# Side-chain changes in a minibinder against an Aspergillus But2 domain protein

The target is the ubiquitin 3 binding protein But2 C-terminal domain-containing protein from Aspergillus.

Target sequence: MFNPRALDSNNPHNHFPGPRFAVNREGDDQKVKSVITFQPLMNREKTCTVAIKIPAMLEGQYAHGLTTMEVWTVDRSETPTWDNQPHKDQSVGKATFPTWEVQQGWLQRFMPLDCEEQMSYMVELSYPKGGGNIILWNQLMGKQGAPPIGWRILQGGC

Starting binder sequence: SLTIYVDSDGKQVVLIKGNLNDYFSDPKYLEKIVVDGITYKKYEARYIDKKGNKSDLVTVYVYRN

Predicted starting complex, target first:
């Protein structure tokens, strides 16, 4: 499973650039995009909603610049790279990732879709153009004891 | 509803708020973890689809407020 996987223009043939959510634009040029793939549990809940838990954060802790991101469904790709990007299909929405201090995190949901056995999304920075950068790891509890943050799929009505 | 989550190791797990039996059968309790005052109970269990078919074992964390 390739989650999350950053596609990096400086390493355009690399299949596994590291397990983090990362997007970057230098000036108007996208330099890093992220691909996130889920395996929903099938044949019960109809609706799957991709979402990101935005954590509490200090100013500039995870992001700087112009950080409106757009989330797209993409075709299945087992080994996506910058030079072999999965094709964007449908936008499921936009959200601005905070560059400012956030006292209390929240769950940002995108457009719900019918659940499929594999659901892949690509995230890139959207308008307005200009430099921007976001880096975030999904964190589940365990050794670190941190709350679960980052990308997920919600299955069912909520 | 249930949540499909990927941890920092890239492994997929299931998170459920409430009752494990809503979506799963044959639970085997593994451990308890407390994070920010919320208790997560870790199980291995079988997902039950709409027709009653059971999956292979899946890792599930169950929590309440």
């Amino acid at each position: 499973m390739f989650n999350p996987r950053a596609l990096d223009s400086n390493n355009p043939h690399n299949h596994f650039p590291g397990p983090r959510f990362a997007v970057n634009r230098e000036g108007d040029d996208q330099k890093v995009k992220s691909v996130i793939t889920f395996q929903p549990l099938m044949n019960r809940e109809k609706t799957c909603t991709v979402a990101i838990k935005i954590p509490a954060m200090l100013e500039g802790q995870y992001a700087h610049g112009l950080t409106t991101m757009e989330v797209w469904t993409v075709d299945r790709s087992e080994t996506p790279t910058w030079d072999n990007q999965p094709h964007k299909d449908q936008s499921v929405g936009k959200a601005t990732f905070p560059t400012w201090e956030v006292q209390q995190g929240w769950l940002q949901r995108f457009m719900p879709l019918d659940c499929e056995e594999q659901m892949s999304y690509m995230v890139e920075l959207s308008y307005p153009k200009g430099g921007g950068n976001i880096i975030l790891w999904n964190q589940l509890m365990g050794k670190q004891g941190a709350p679960p943050i980052g990308w997920r799929i919600l299955q069912g009505g909520c | 509803s249930l949540t499909i989550y990927v941890d920092s190791d890239g492994k997929q797990v299931v998170l459920i708020k409430g009752n494990l039996n809503d979506y799963f059968s044959d639970p085997k309790y593994l451990e308890k973890i407390v994070v920010d005052g919320i208790t997560y109970k870790k199980y291995e269990a079988r997902y039950i689809d709409k027709k009653g078919n059971k999956s292979d074992l899946v890792t599930v964390y169950v929590y309440r407020n």

All structures and binding outcomes described here are computed predictions rather than measurements.

## The first strand and its supporting contacts

Here S8→A/Y47→G lowers predicted binding relative to the starting design, which remains the parent, the best design so far. In a binder loop, Y47 lies against target L41 and R44 and hydrogen-bonds to the M42 backbone. Glycine gives all this up, which probably matters more than the change at peripheral binder position 8.

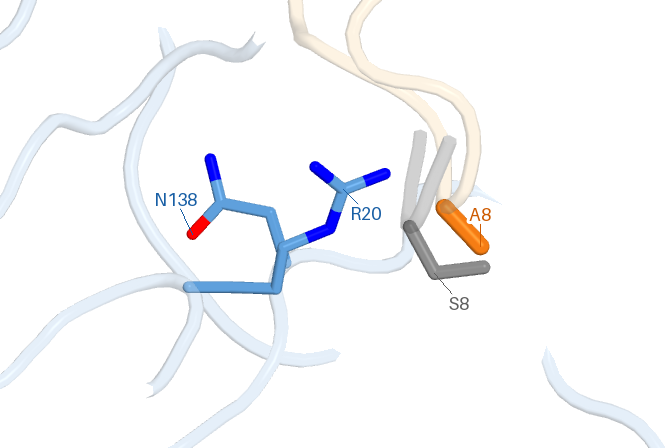
S8→A near target R20 and N138, with the old side chain gray, the new one orange and target residues blue. Dashes in these pictures mark polar contacts in a single prediction; the discussion ignores those that don't recur across predictions.

Within the binder, the T3→I/D49→Y change greatly decreases predicted affinity. First-strand T3 rests on target R152 and L154, and loop residue D49 on target N43. The variant docks differently and largely loses both sets of contacts, perhaps because the larger side chains fit poorly.

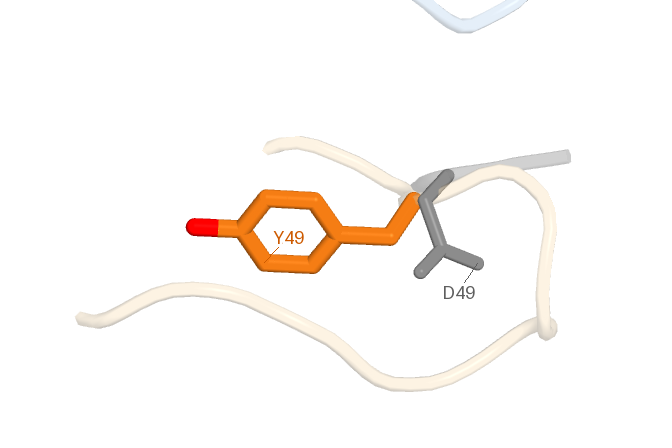
D49→Y, with the old binder laid onto the new pose.

Should Y5→F/V6→I be adopted, the target is expected to be held more tightly. Phenylalanine forfeits hydrogen bonds to the target Q139 and I149 backbones but stays against both residues and L140, P148 and R152. Isoleucine, like valine, meets target N3 and F38. No new partner explains the gain, though a closer nonpolar fit is plausible. This variant becomes the parent.

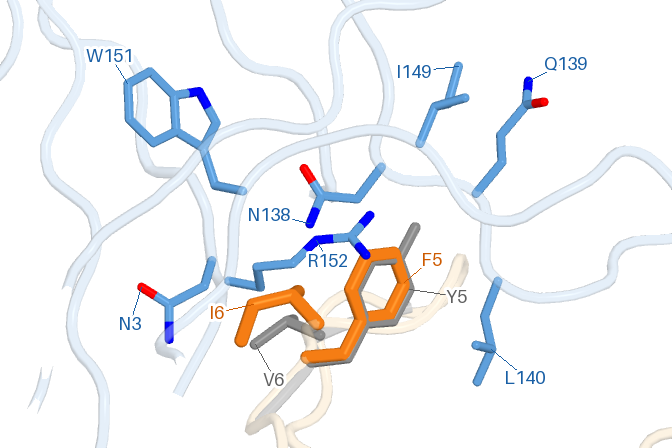
Y5→F/V6→I among target N3, N138, Q139, L140, I149 and R152.

Here Y40→L/Y61→F weakens modelled binding. The tyrosines, on the binder's fourth and fifth strands, together cover target L140 and M141. Their replacements meet target A146 and P147 instead, apparently a poor exchange for those larger hydrophobic side chains.

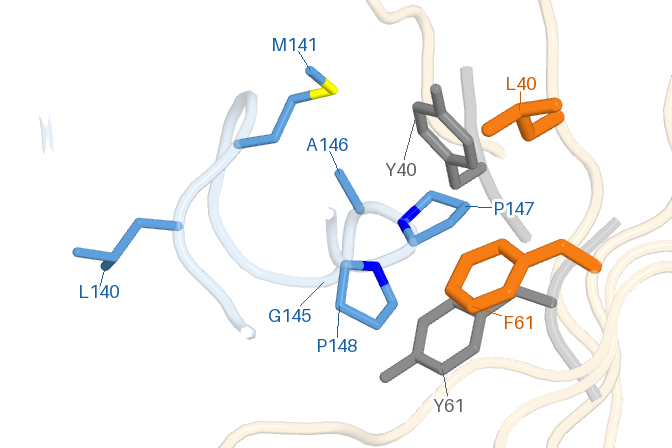
Y40→L/Y61→F beside target L140, M141, A146 and P147.

The I4→V/Y23→L change sharply decreases the binder's computed affinity. Valine preserves backbone pairing with target I153 but, one carbon smaller, no longer reaches target F38, L41 and Q155. Leucine at loop position 23 cannot supply tyrosine's hydrogen bond to target E45 and settles against N43.

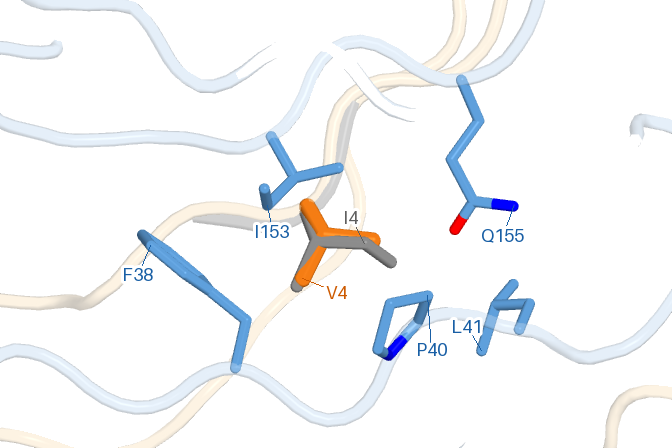
I4→V near target F38, L41, I153 and Q155.

Should S1→A/I6→V be adopted, a weaker hold on the target is predicted. The terminal alanine gains contact with target C158, while valine exchanges target F38 for F2 and loses the backbone hydrogen bond to N138. This hints that isoleucine seats the strand better, although valine makes both lost contacts in the starting design.

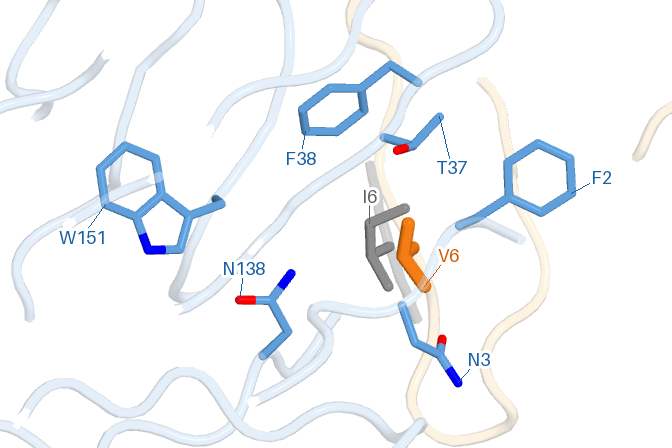
I6→V near target F2, N3, F38 and N138.

## The surface around target L41 and N43

Here V13→P/Y47→E greatly lowers predicted binding, and the binder cannot be placed reliably. In the parent, V13 contacts target L140 and Y47 covers target L41. Proline may disrupt the second strand, while glutamate would bring charge to a partly nonpolar site.

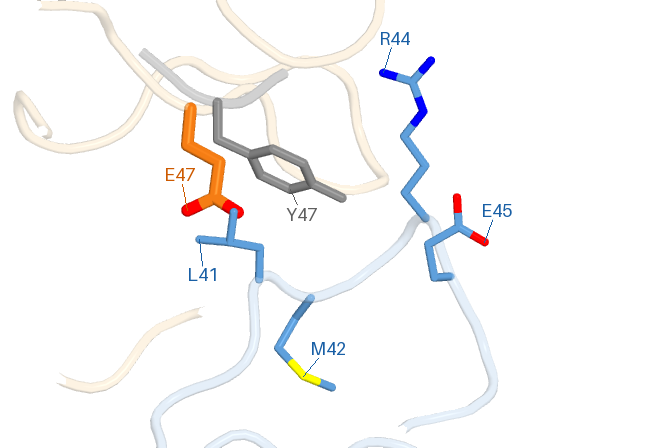
Y47→E laid onto the parent's pose, with target L41, M42, R44 and E45.

Within the binder, I4→T/D7→S severely reduces expected affinity, leaving no dependable model of the complex. Binder D7 only grazes the target, so the likelier cause is threonine's hydroxyl at the hydrophobic site formed by target F38 and L41.

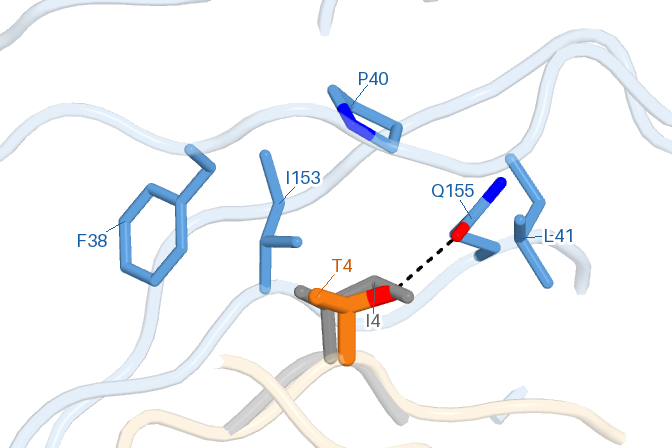
I4→T near target F38, L41, I153 and Q155.

With V14→P/K50→S, the target is predicted to be held far more weakly. The binder docks differently: position 14 moves from the edge of target L41 to W100, and position 50 loses its backbone hydrogen bond with target N43. Proline, lacking an amide hydrogen, may again disturb the second strand.

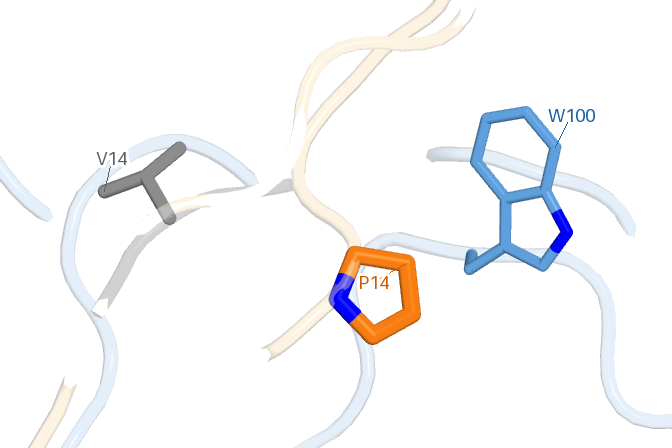
V14→P beside target W100, with the old binder laid onto the new pose.

Here L2→V/D49→S lowers computed binding. Valine retains backbone pairing with target Q155 but loses leucine's packing against that residue and L41. Serine only skims target N43, and neighbouring binder K50 loses its hydrogen bond there, suggesting that D49 helps shape the loop.

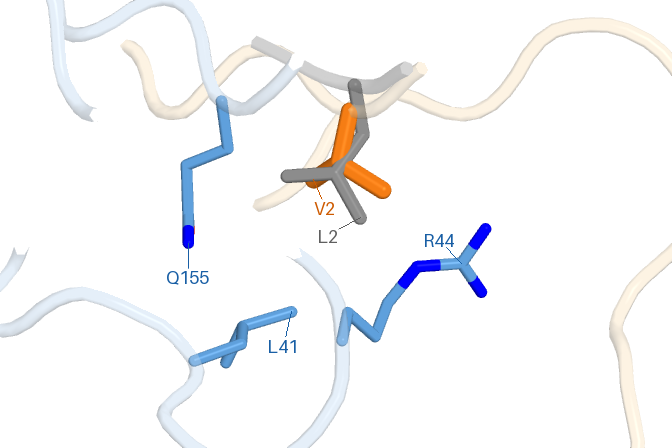
L2→V near target L41, R44 and Q155.

The I4→V/Y61→L change greatly decreases the binder's predicted affinity. Valine again keeps only its backbone pairing, leucine scarcely reaches target L140 and M141, and binder I6 loses its hydrogen bond to target N138. The smaller side chains appear to leave both hydrophobic patches underfilled.

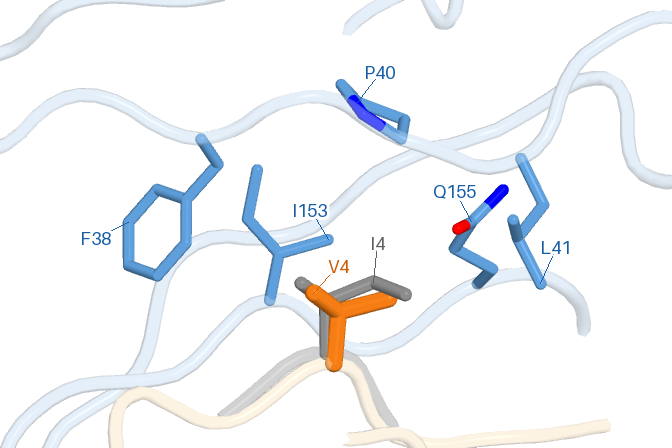
I4→V with target F38, P40, L41, I153 and Q155.

Should D49→A/K50→E be adopted, a much weaker hold is expected. No reliable binding arrangement emerges, so contacts cannot explain the result. Both parent residues engage target N43, and altered loop shape or charge may be responsible.

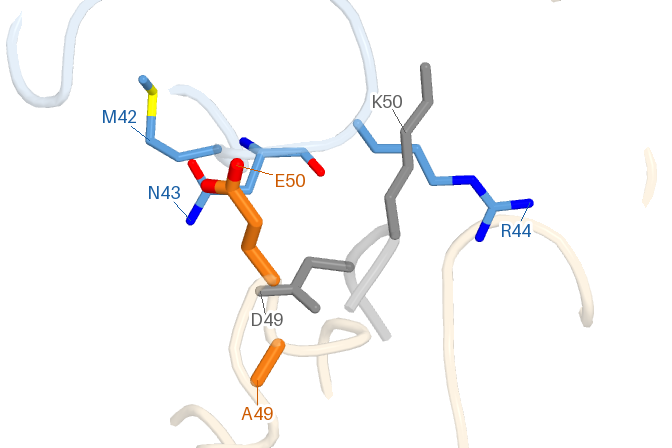
D49→A/K50→E laid onto the parent's pose, with target M42, N43 and R44.

## The target loops bearing R44 and M141

Here L15→Q/Y23→W reduces modelled binding. Glutamine loses the second-strand leucine's light contact with target L140, and tryptophan fails to reproduce tyrosine's hydrogen bond to target E45. The binder shifts, perhaps to accommodate the larger ring, and its I4 and F5 lose some packing.

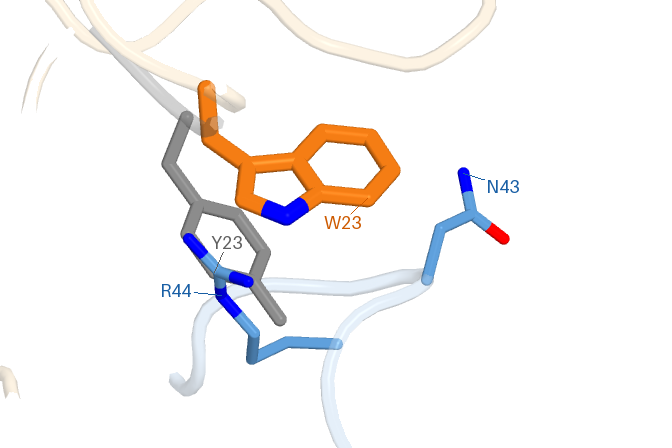
Y23→W near target N43 and R44, with the old binder laid onto the new pose.

Within the binder, the D22→T/Y40→V change increases predicted affinity and is carried forward into the new parent. Loop residue T22 keeps the backbone hydrogen bond to target R44, and V40 still meets target M141. Elsewhere, binder Y63 gains a hydrogen bond to the target L140 backbone and contact with P148. The benefit may therefore be indirect, and neither substitution can be credited alone.

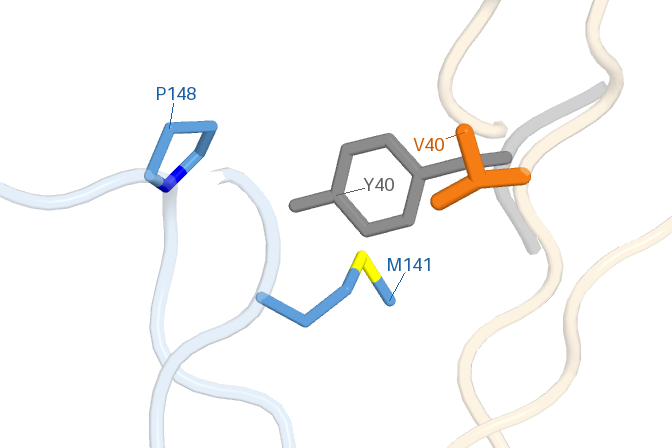
Y40→V near target M141 and P148.

## The surface around target F38 and N138

With F5→G/Y61→L, the target is expected to be held more weakly. Leucine still contacts target L140, but glycine removes the ring lying against target N138 to L140, P148, I149 and R152. Binder L2 and I4 also lose packing, suggesting that the ring steadies the whole strand.

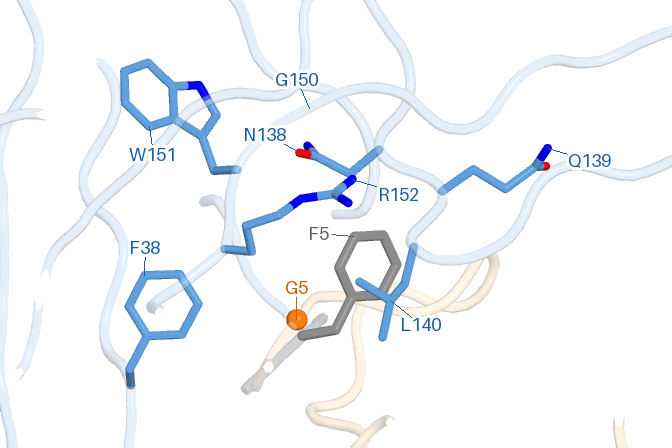
F5→G among target F38, N138, Q139, L140 and R152.

Here Q12→W/Y63→R lowers predicted binding steeply, and the binder's placement becomes uncertain. In the parent, second-strand Q12 and fifth-strand Y63 hydrogen-bond to the target backbone at Q39 and L140, respectively. A bulky indole and a flexible, charged arginine probably cannot match that geometry.

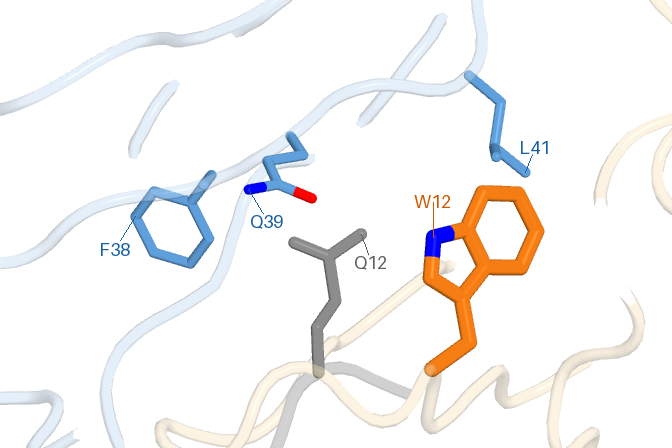
Q12→W laid onto the parent's pose, with target F38, Q39 and L41.

The I6→T/I38→T change greatly decreases the binder's computed affinity. T6 gains a hydrogen bond to target N3 but leaves target F38, and binder L2 and Y23 lose packing. Binder I38, on the fourth strand, has no lasting target contact, so its replacement may act through the fold.

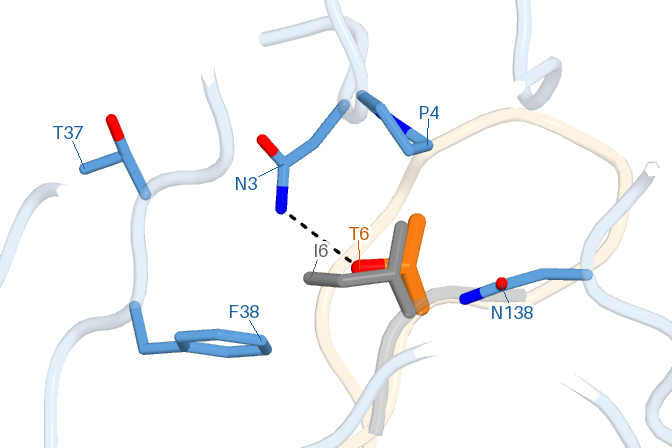
I6→T near target N3, T37, F38 and N138.

Should I6→L/D7→E be adopted, the predicted hold becomes far weaker. Leucine still meets target N3 and F38, and glutamate reaches target L140, but hydrogen bonds from binder positions 6 and 47 to target N138 and M42, respectively, disappear. Isoleucine's β-branching may better support the strand's geometry.

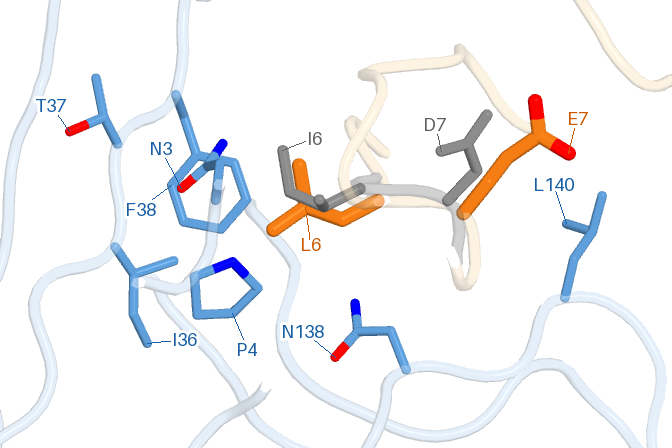
I6→L/D7→E near target N3, F38, N138 and L140.

## The interface as a whole

The best design carries Y5→F/V6→I/D22→T/Y40→V. Its interface is modelled with confidence, and it is predicted to bind far better than the starting design.

Final binder sequence: SLTIFIDSDGKQVVLIKGNLNTYFSDPKYLEKIVVDGITVKKYEARYIDKKGNKSDLVTVYVYRN

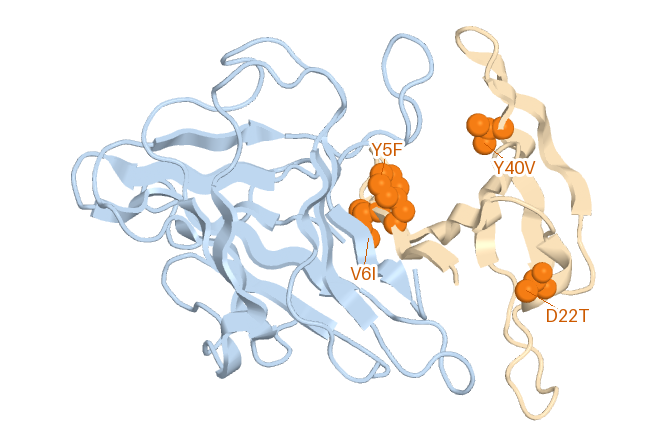
The final complex, with the target pale blue, the binder pale orange and side chains differing from the start as orange spheres.

Because every variant pairs two changes, preferences at single positions remain inferences. The predictions favor a first strand that pairs with the backbone of target I153 and Q155 and presents substantial hydrophobic side chains: leucine at 2 and isoleucine at 4 against target L41, phenylalanine at 5 beside target L140 and P148, and isoleucine at 6 against target F38.

Along the target's Q39 to E45 loop, they favor binder Q12, Y23 and Y47, which combine packing with hydrogen bonds, and an intact binder D49 and K50 beside target N43. Around target L140 and M141, they favor tyrosines at binder positions 61 and 63, with valine sufficient at 40. Binder position 22 bonds through its backbone and accepts threonine.

The predictions disfavor shortening the first strand's hydrophobic side chains or making them polar, placing proline in the second strand, and adding bulk at binder positions 12, 23 or 49.